The target is the ribosomal protein S18 acetylase RimI from Bacillales.

Target sequence: MRIERITYDTIPSVVKLFDAYRQFYKQPGDKKAAEEFLMERITKGESVIFAAYEDEQPAGFVQLYPTFSSVAMQKMYILNDLFVAENFRKSGVGRKLMETIFAFCKEDKARSVILETAADNYSAQRLYEQLGMKLDGVKHYEMNFES

Starting minibinder sequence: GLKFLKYIEDEKGRLKAMRAFYEISDILKKGKKITPEQKKKYMKMLGLKDEEDFDLFVEAIKKYGGLKFYDFVDEFVELLEEKNQ

The two are predicted to dock like this:
Amino acid sequence: MRIERITYDTIPSVVKLFDAYRQFYKQPGDKKAAEEFLMERITKGESVIFAAYEDEQPAGFVQLYPTFSSVAMQKMYILNDLFVAENFRKSGVGRKLMETIFAFCKEDKARSVILETAADNYSAQRLYEQLGMKLDGVKHYEMNFES
Amino acid sequence: GLKFLKYIEDEKGRLKAMRAFYEISDILKKGKKITPEQKKKYMKMLGLKDEEDFDLFVEAIKKYGGLKFYDFVDEFVELLEEKNQ
Repeated sequence: MRIERITYDTIPSVVKLFDAYRQFYKQPGDKKAAEEFLMERITKGESVIFAAYEDEQPAGFVQLYPTFSSVAMQKMYILNDLFVAENFRKSGVGRKLMETIFAFCKEDKARSVILETAADNYSAQRLYEQLGMKLDGVKHYEMNFES
Repeated sequence: GLKFLKYIEDEKGRLKAMRAFYEISDILKKGKKITPEQKKKYMKMLGLKDEEDFDLFVEAIKKYGGLKFYDFVDEFVELLEEKNQ
């Protein structure tokens, strides 16, 4: 297994994975839109992406969005996407991607990385807890402006 | 117009063009001007051989840079076609 940070030159290797990830979350497939979205985020320095490869086949990816803690006056990261292709599940790809972003965040001197996961996604929750992440006690509120 | 559309049909040409689009958009958003060195760089990335076509690309970004890349391309190609009539 090889893990690599994605740049604008290597975006094509993750477009299929990102499109599949969106379809897993019940969105229509659109590789053209996926490519545009990922290119814009990477080119503008608005995300950090790592991809895992098995025998040079894209097996999974993780995407971080940079943010800040105002109280700490430090950078943070939001782990927004973690996806492992079906053929590579239960092979340690997800764990290795998580370990990679923890090392990246530490080297980049980030205060922390935070994430949200579905209440019923027990396998992901177990992974995060095994890796030392802790459930926080905050409530999240949303105002939707699209409807 | 047609030469630029063919350039971005190729994966490498498309990625270079998208990068140039987003980088130029950011430079202009920050109130900066494109330097002569940047002009040479971006013309190569865009596959544009004519400096007037590049100047048109920059002007198009000022007007249409808020669009998605492919929607911007449609507007830019239309401007190129109008220039050549």

All structures here are computed, and every effect on binding is predicted rather than measured.

## Step 1: R14K and L15A

The starting design, the first parent, receives R14K and L15A in helix 2. Its Arg14 forms a salt bridge with target Glu35, and its Leu15 rests against target Pro12 and Met39. Predicted binding is much weaker, and both edits are dropped. The variant cannot be placed reliably on the target. Alanine probably leaves a hydrophobic patch uncovered, although lysine's shorter reach may also contribute.

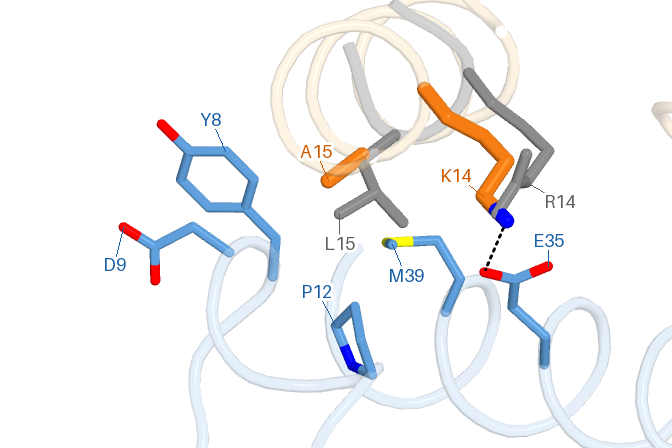
R14K and L15A, with old side chains in gray, new ones in orange, and target Tyr8, Asp9, Pro12, Glu35 and Met39 in blue. Dashes in these pictures mark polar contacts in a single prediction; the discussion ignores those that don't recur across predictions.

## Step 2: E23K

E23K reverses the charge of binder Glu23, a helix 2 residue lying against target Thr43. Predicted binding is essentially unchanged, so the parent stays. Lys23 keeps that contact, and binder Leu15 now also reaches target Asp9. The sign of the charge seems to matter little beside this neutral threonine.

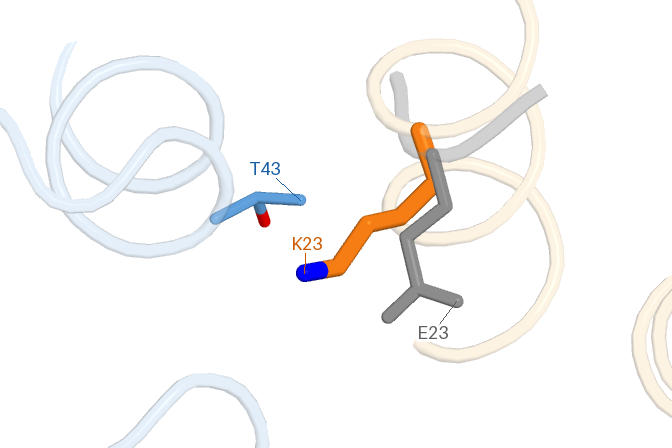
E23K beside target Thr43.

## Step 3: E23R and F69R

Arginine replaces both binder Glu23, next to target Thr43, and binder Phe69, which only grazes target Glu36 from helix 5. The pair is expected to hurt greatly and is discarded. No dependable complex emerges. Since position 23 accepts lysine, suspicion falls on F69R, perhaps because the lost ring supports the binder's own fold.

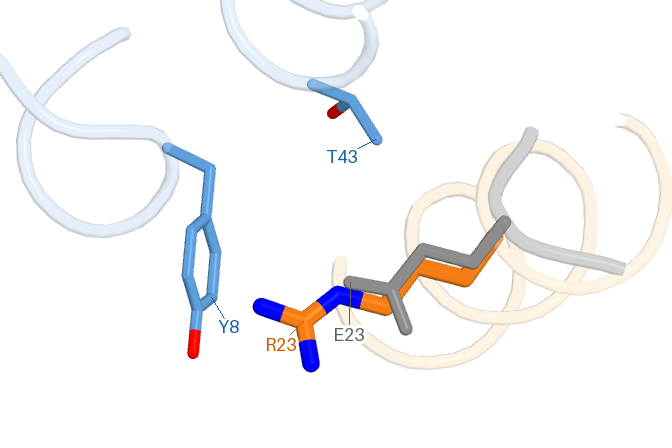
E23R laid onto the parent's pose, near target Tyr8 and Thr43.

## Step 4: R14D and L15F

R14D changes the binder's salt-bridge partner for target Glu35, while L15F enlarges the side chain touching target Pro12 and Met39. This variant is predicted to bind far worse and is set aside. Its position on the target is uncertain. Aspartate could repel Glu35, and a rigid ring may not fit where leucine does; either could account for the loss.

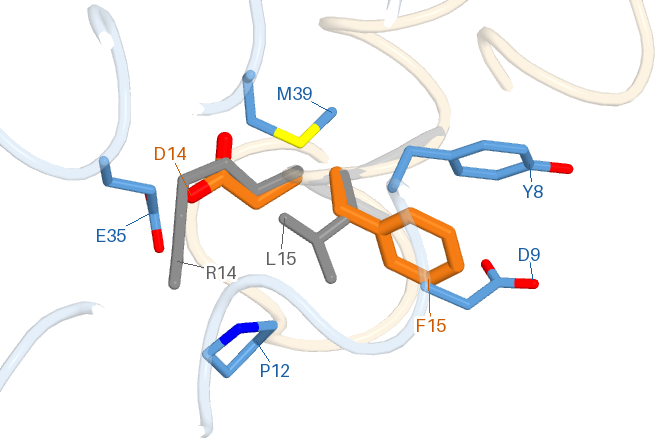
R14D and L15F superimposed on the parent's pose, with target Pro12, Glu35 and Met39.

## Step 5: Y70Q

Binder Tyr70, in helix 5, lies against target Lys32 and Glu36 and makes a backbone hydrogen bond to the latter. With Y70Q, predicted binding is weaker, so tyrosine stays. The modelling settles on no clear arrangement. Glutamine retains the backbone, which suggests that the ring matters, probably as a broad surface for the methylene groups of the two target side chains.

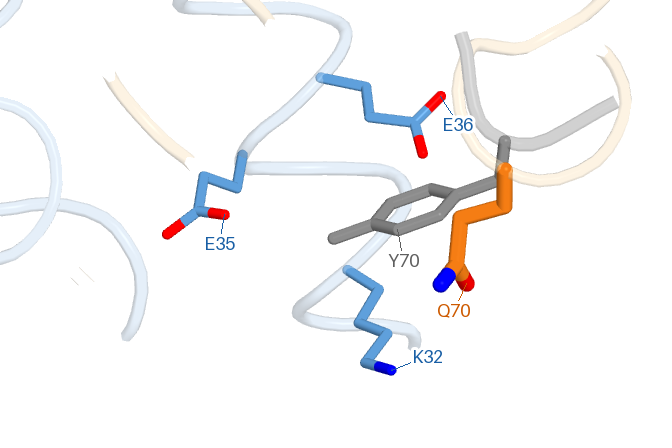
Y70Q with target Lys32, Glu35 and Glu36.

## Step 6: R19H

R19H replaces binder Arg19, which contacts target Tyr8 from helix 2. Predicted binding is much stronger, and the variant becomes the parent. His19 keeps the Tyr8 contact and also touches and hydrogen-bonds to target Thr43. Nearby, binder Leu15 gains target Asp9, and binder Met18 gains target Glu36. The compact imidazole appears to fit between tyrosine and threonine while offering a polar partner, which may seat the whole helix more snugly.

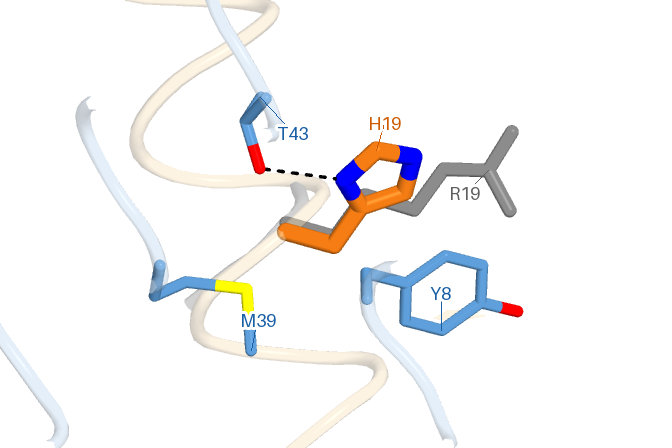
R19H among target Tyr8, Met39 and Thr43.

## Step 7: D26H and K49E

D26H alters a helix 2 residue that touches target Lys44, and K49E alters a binder loop residue with no lasting target contact. The variant is predicted to bind about as well as the parent and is not adopted. His26 still meets Lys44, and Glu49 remains unengaged, so this contact does not seem to require a negative charge.

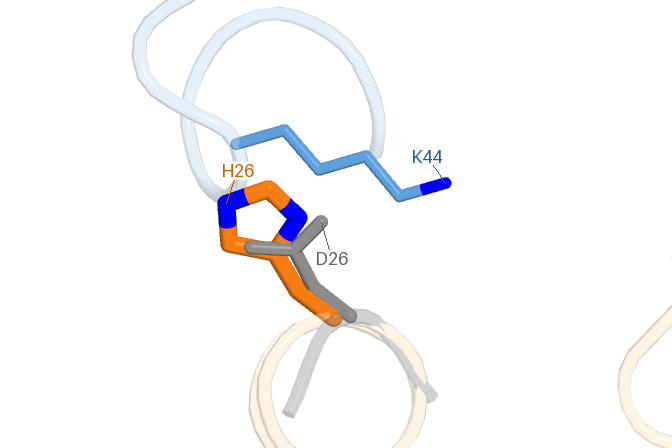
D26H next to target Lys44.

## Step 8: D26E and Y70N

D26E lengthens the binder's acidic side chain beside target Lys44, and Y70N replaces the ring lying along target Lys32 and Glu36. Together they are expected to hurt badly, and neither is kept. There is no trustworthy placement to inspect. Given Y70Q, losing the ring is the likelier cause, though D26E is not tested alone.

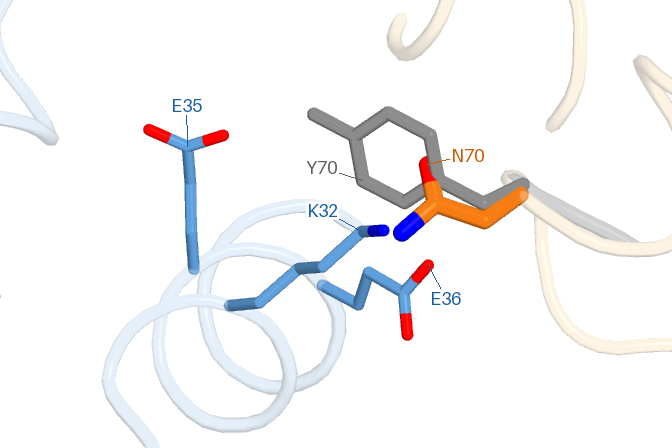
Y70N overlaid on the parent's pose, with target Lys32, Glu35 and Glu36.

## Step 9: E23L and E52D

E23L changes the binder glutamate against target Thr43, and E52D shortens a helix 4 residue that has no consistent target partner. The result is predicted to bind better, and both edits pass into the parent. Leu23 touches the same threonine, while Asp52 stays out of contact. Leucine may suit the threonine's methyl group and spare the cost of partly burying a charge, but the credit cannot be divided between the edits.

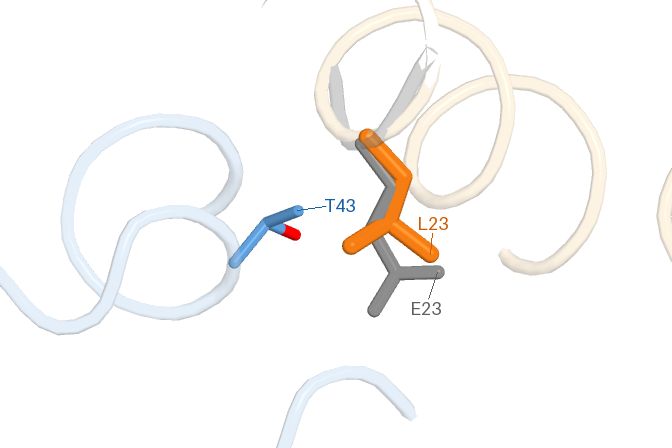
E23L against target Thr43.

## Step 10: R14K and Y22Q

R14K again alters the binder's partner for target Glu35, now alongside Y22Q. Binder Tyr22 spreads from helix 2 across target Met39, Glu40, Thr43 and Lys44. Predicted binding is far weaker, and the parent stands. The complex is too uncertain to yield contacts. Glutamine probably cannot cover this stretch of target helix as a ring does, but R14K may share the blame.

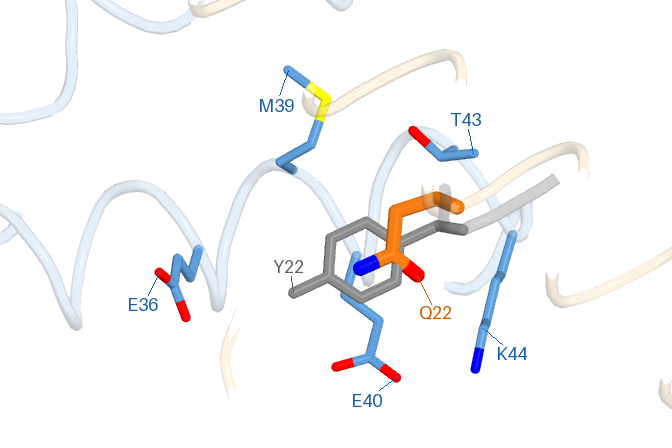
Y22Q with target Glu36, Met39, Glu40, Thr43 and Lys44.

## Step 11: Y70Q

Y70Q is applied to a parent now carrying His19 and Leu23, whose Tyr70 still meets target Lys32 and Glu36. The edit is expected to hurt severely and is rejected. Once more the binder finds no well-defined position. The gains made since step 5 evidently do not make this helix 5 ring dispensable.

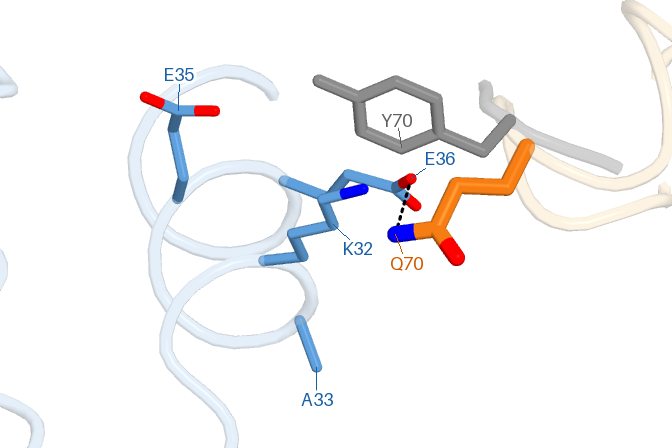
Y70Q near target Lys32, Ala33, Glu35 and Glu36.

## Step 12: L23T and Y70N

L23T puts a small polar side chain where binder Leu23 touches target Thr43, and Y70N exchanges the tyrosine at target Lys32 and Glu36. The variant is predicted to bind much worse and is abandoned. Its contacts cannot be assigned with confidence. The earlier results at position 70 offer a plausible explanation, leaving the effect of L23T unknown.

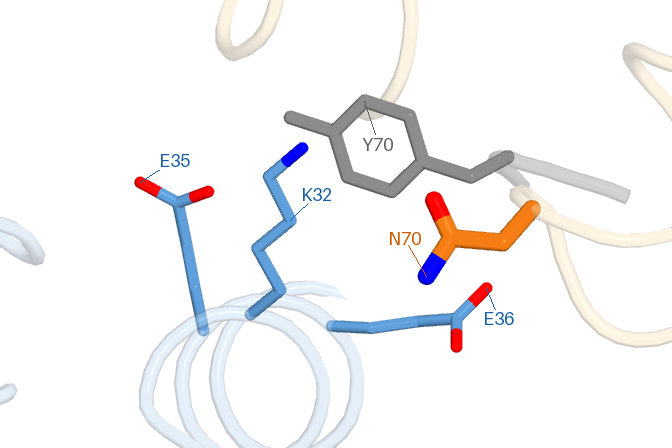
Y70N beside target Lys32, Glu35 and Glu36.

## Step 13: L15R

Binder Leu15 sits against target Asp9, Pro12 and Met39, and L15R makes it long and charged. Predicted binding is much weaker, so leucine is retained. Yet Arg15 keeps those neighbors and adds a hydrogen bond to the backbone of target Asp9, while binder Tyr70 gains one to target Glu35. The contacts alone do not explain the loss. Stripping water from a charge beside proline and methionine may cost more than the new bonds repay.

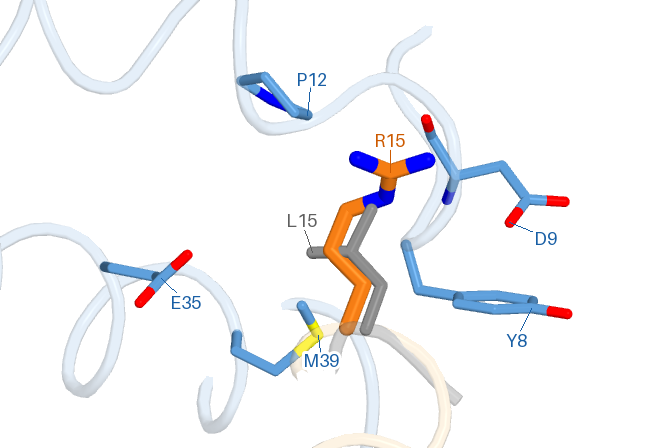
L15R with target Tyr8, Asp9, Pro12, Glu35 and Met39.

## Step 14: L15A and Y70I

L15A trims the binder leucine at target Asp9, Pro12 and Met39, and Y70I swaps the ring at target Lys32 and Glu36 for a branched aliphatic group. The combination is expected to hurt greatly and goes no further. No reliable binding geometry results. Both replacements are nonpolar, so size or shape probably matters at one site at least.

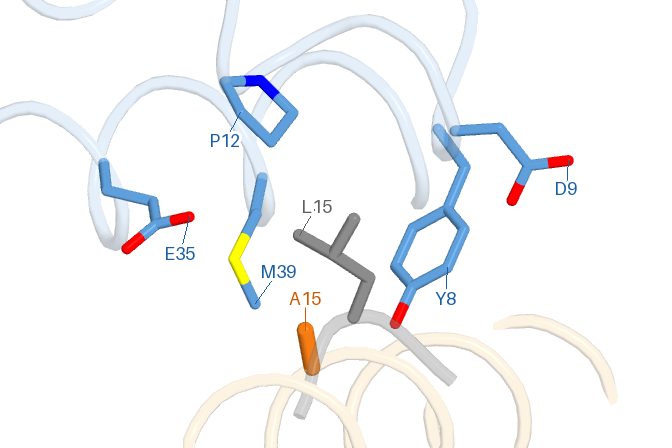
L15A facing target Asp9, Pro12 and Met39.

## Step 15: L5K and Y42L

L5K in helix 1 and Y42L in helix 3 change binder residues that make no persistent contact with the target. Predicted binding is stronger, and this variant takes over as parent. Neither new side chain engages the target, but binder Phe69 gains a backbone hydrogen bond to target Glu36, and binder Asp26 regains its contact with target Lys44. The effect is presumably indirect, perhaps a shift in how the binder's helices sit together, and either edit could be responsible.

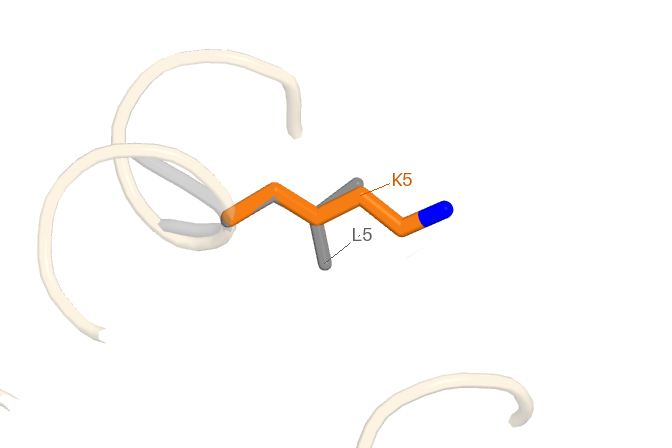
L5K, with no target residue near enough to be drawn.

## Step 16: D26H and K49E

D26H and K49E are repeated on the new parent, whose Asp26 touches target Lys44 and whose Lys49 has no regular target partner. This time the variant is predicted to bind worse, and the edits are dropped. His26 keeps the lysine contact, but binder Glu11 leaves target Pro12, and binder Phe69 loses its hydrogen bond to target Glu36. The pair may disturb an arrangement acquired since step 7, where it has little effect.

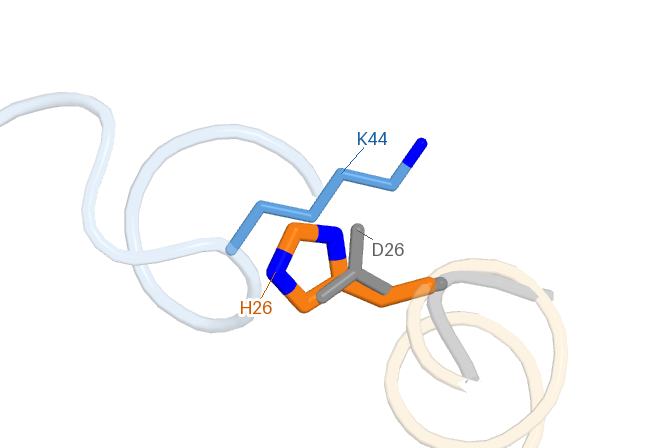
D26H alongside target Lys44.

## Step 17: L15V and F69E

L15V shortens the binder side chain at target Asp9, Pro12 and Met39. F69E replaces binder Phe69, which now leans on target Glu36 as well as hydrogen-bonding to it through the backbone. Predicted binding is far weaker, and the parent is kept. The variant has no convincing docked position. Valine may underfill the leucine site, and glutamate may repel Glu36 or unsettle the binder's fold.

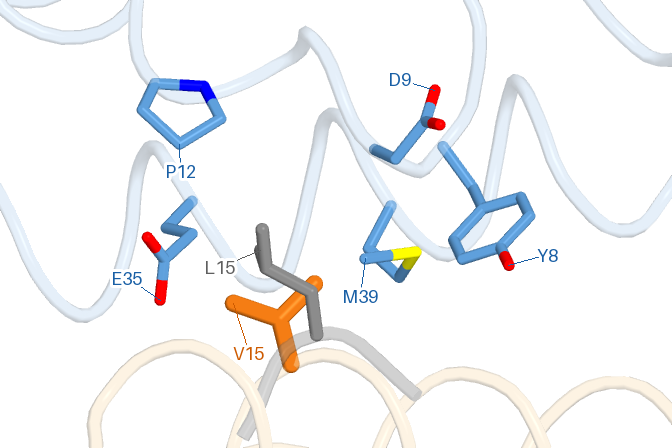
L15V placed on the parent's pose, near target Asp9, Pro12 and Met39.

## Step 18: L2E and H19R

L2E changes a helix 1 residue outside the interface, while H19R restores arginine where binder His19 touches target Tyr8 and hydrogen-bonds to target Thr43. The pair is expected to hurt and is not carried forward. Arg19 touches both target residues but lacks the hydrogen bond, and binder Phe69 loses its bond to target Glu36. This agrees with step 6 in favoring histidine, although L2E may contribute.

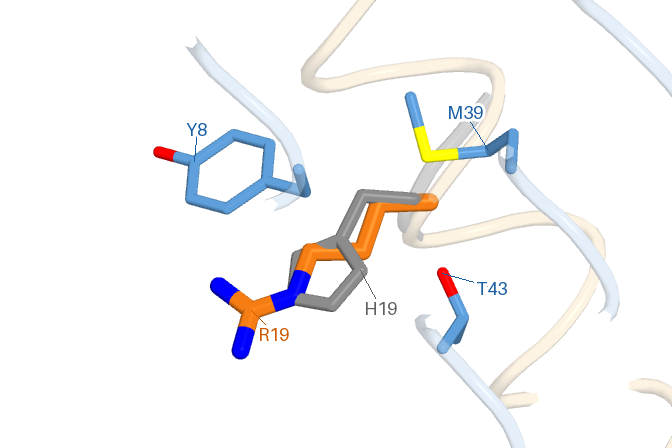
H19R with target Tyr8, Met39 and Thr43.

## What RimI wants from a binder

The best design comes from step 15 and carries L5K, R19H, E23L, Y42L and E52D. It is predicted to bind far better than the starting design, with a confidently modelled interface.

Final sequence: GLKFKKYIEDEKGRLKAMHAFYLISDILKKGKKITPEQKKKLMKMLGLKDEDDFDLFVEAIKKYGGLKFYDFVDEFVELLEEKNQ

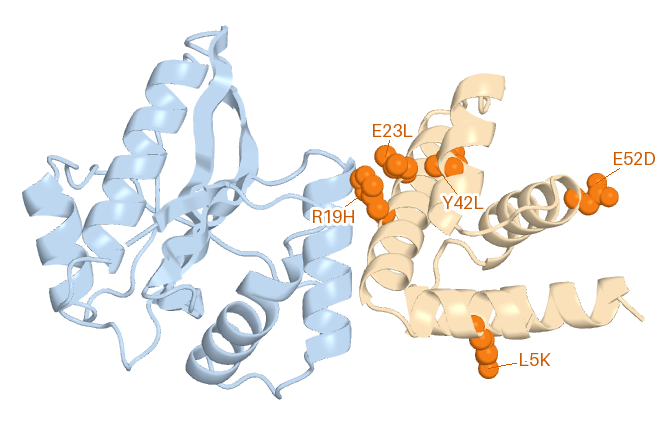
The final complex, with the target in pale blue, the binder in pale orange, and side chains that differ from the start as orange spheres.

The predictions favor a binder that lays helix 2 across target Pro12, Met39 and Thr43, with helix 5 supporting it at target Lys32 and Glu36. The clearest preferences come from single edits. Binder position 19 favors histidine, which touches target Tyr8 and hydrogen-bonds to target Thr43. Position 15 favors nonpolar leucine over arginine at the target's proline and methionine, and position 70 favors tyrosine's broad ring over glutamine.

Paired edits give less certain support for keeping binder Arg14 opposite target Glu35, aromatic side chains at binder positions 22 and 69, and leucine at 23. Binder Asp26 is worth retaining beside target Lys44. Binder Glu11, at target Pro12, and binder Met18, across target Glu35, Glu36 and Met39, complete the interface but are never varied.

The predictions argue against a charged side chain at position 15, even one that adds hydrogen bonds, and against trading the interface rings for polar or charged residues. Shrinking or enlarging Leu15 also looks risky, though it is tried only in pairs. Edits away from the interface can strengthen predicted binding, and edits that seem harmless on one parent need checking again on the next.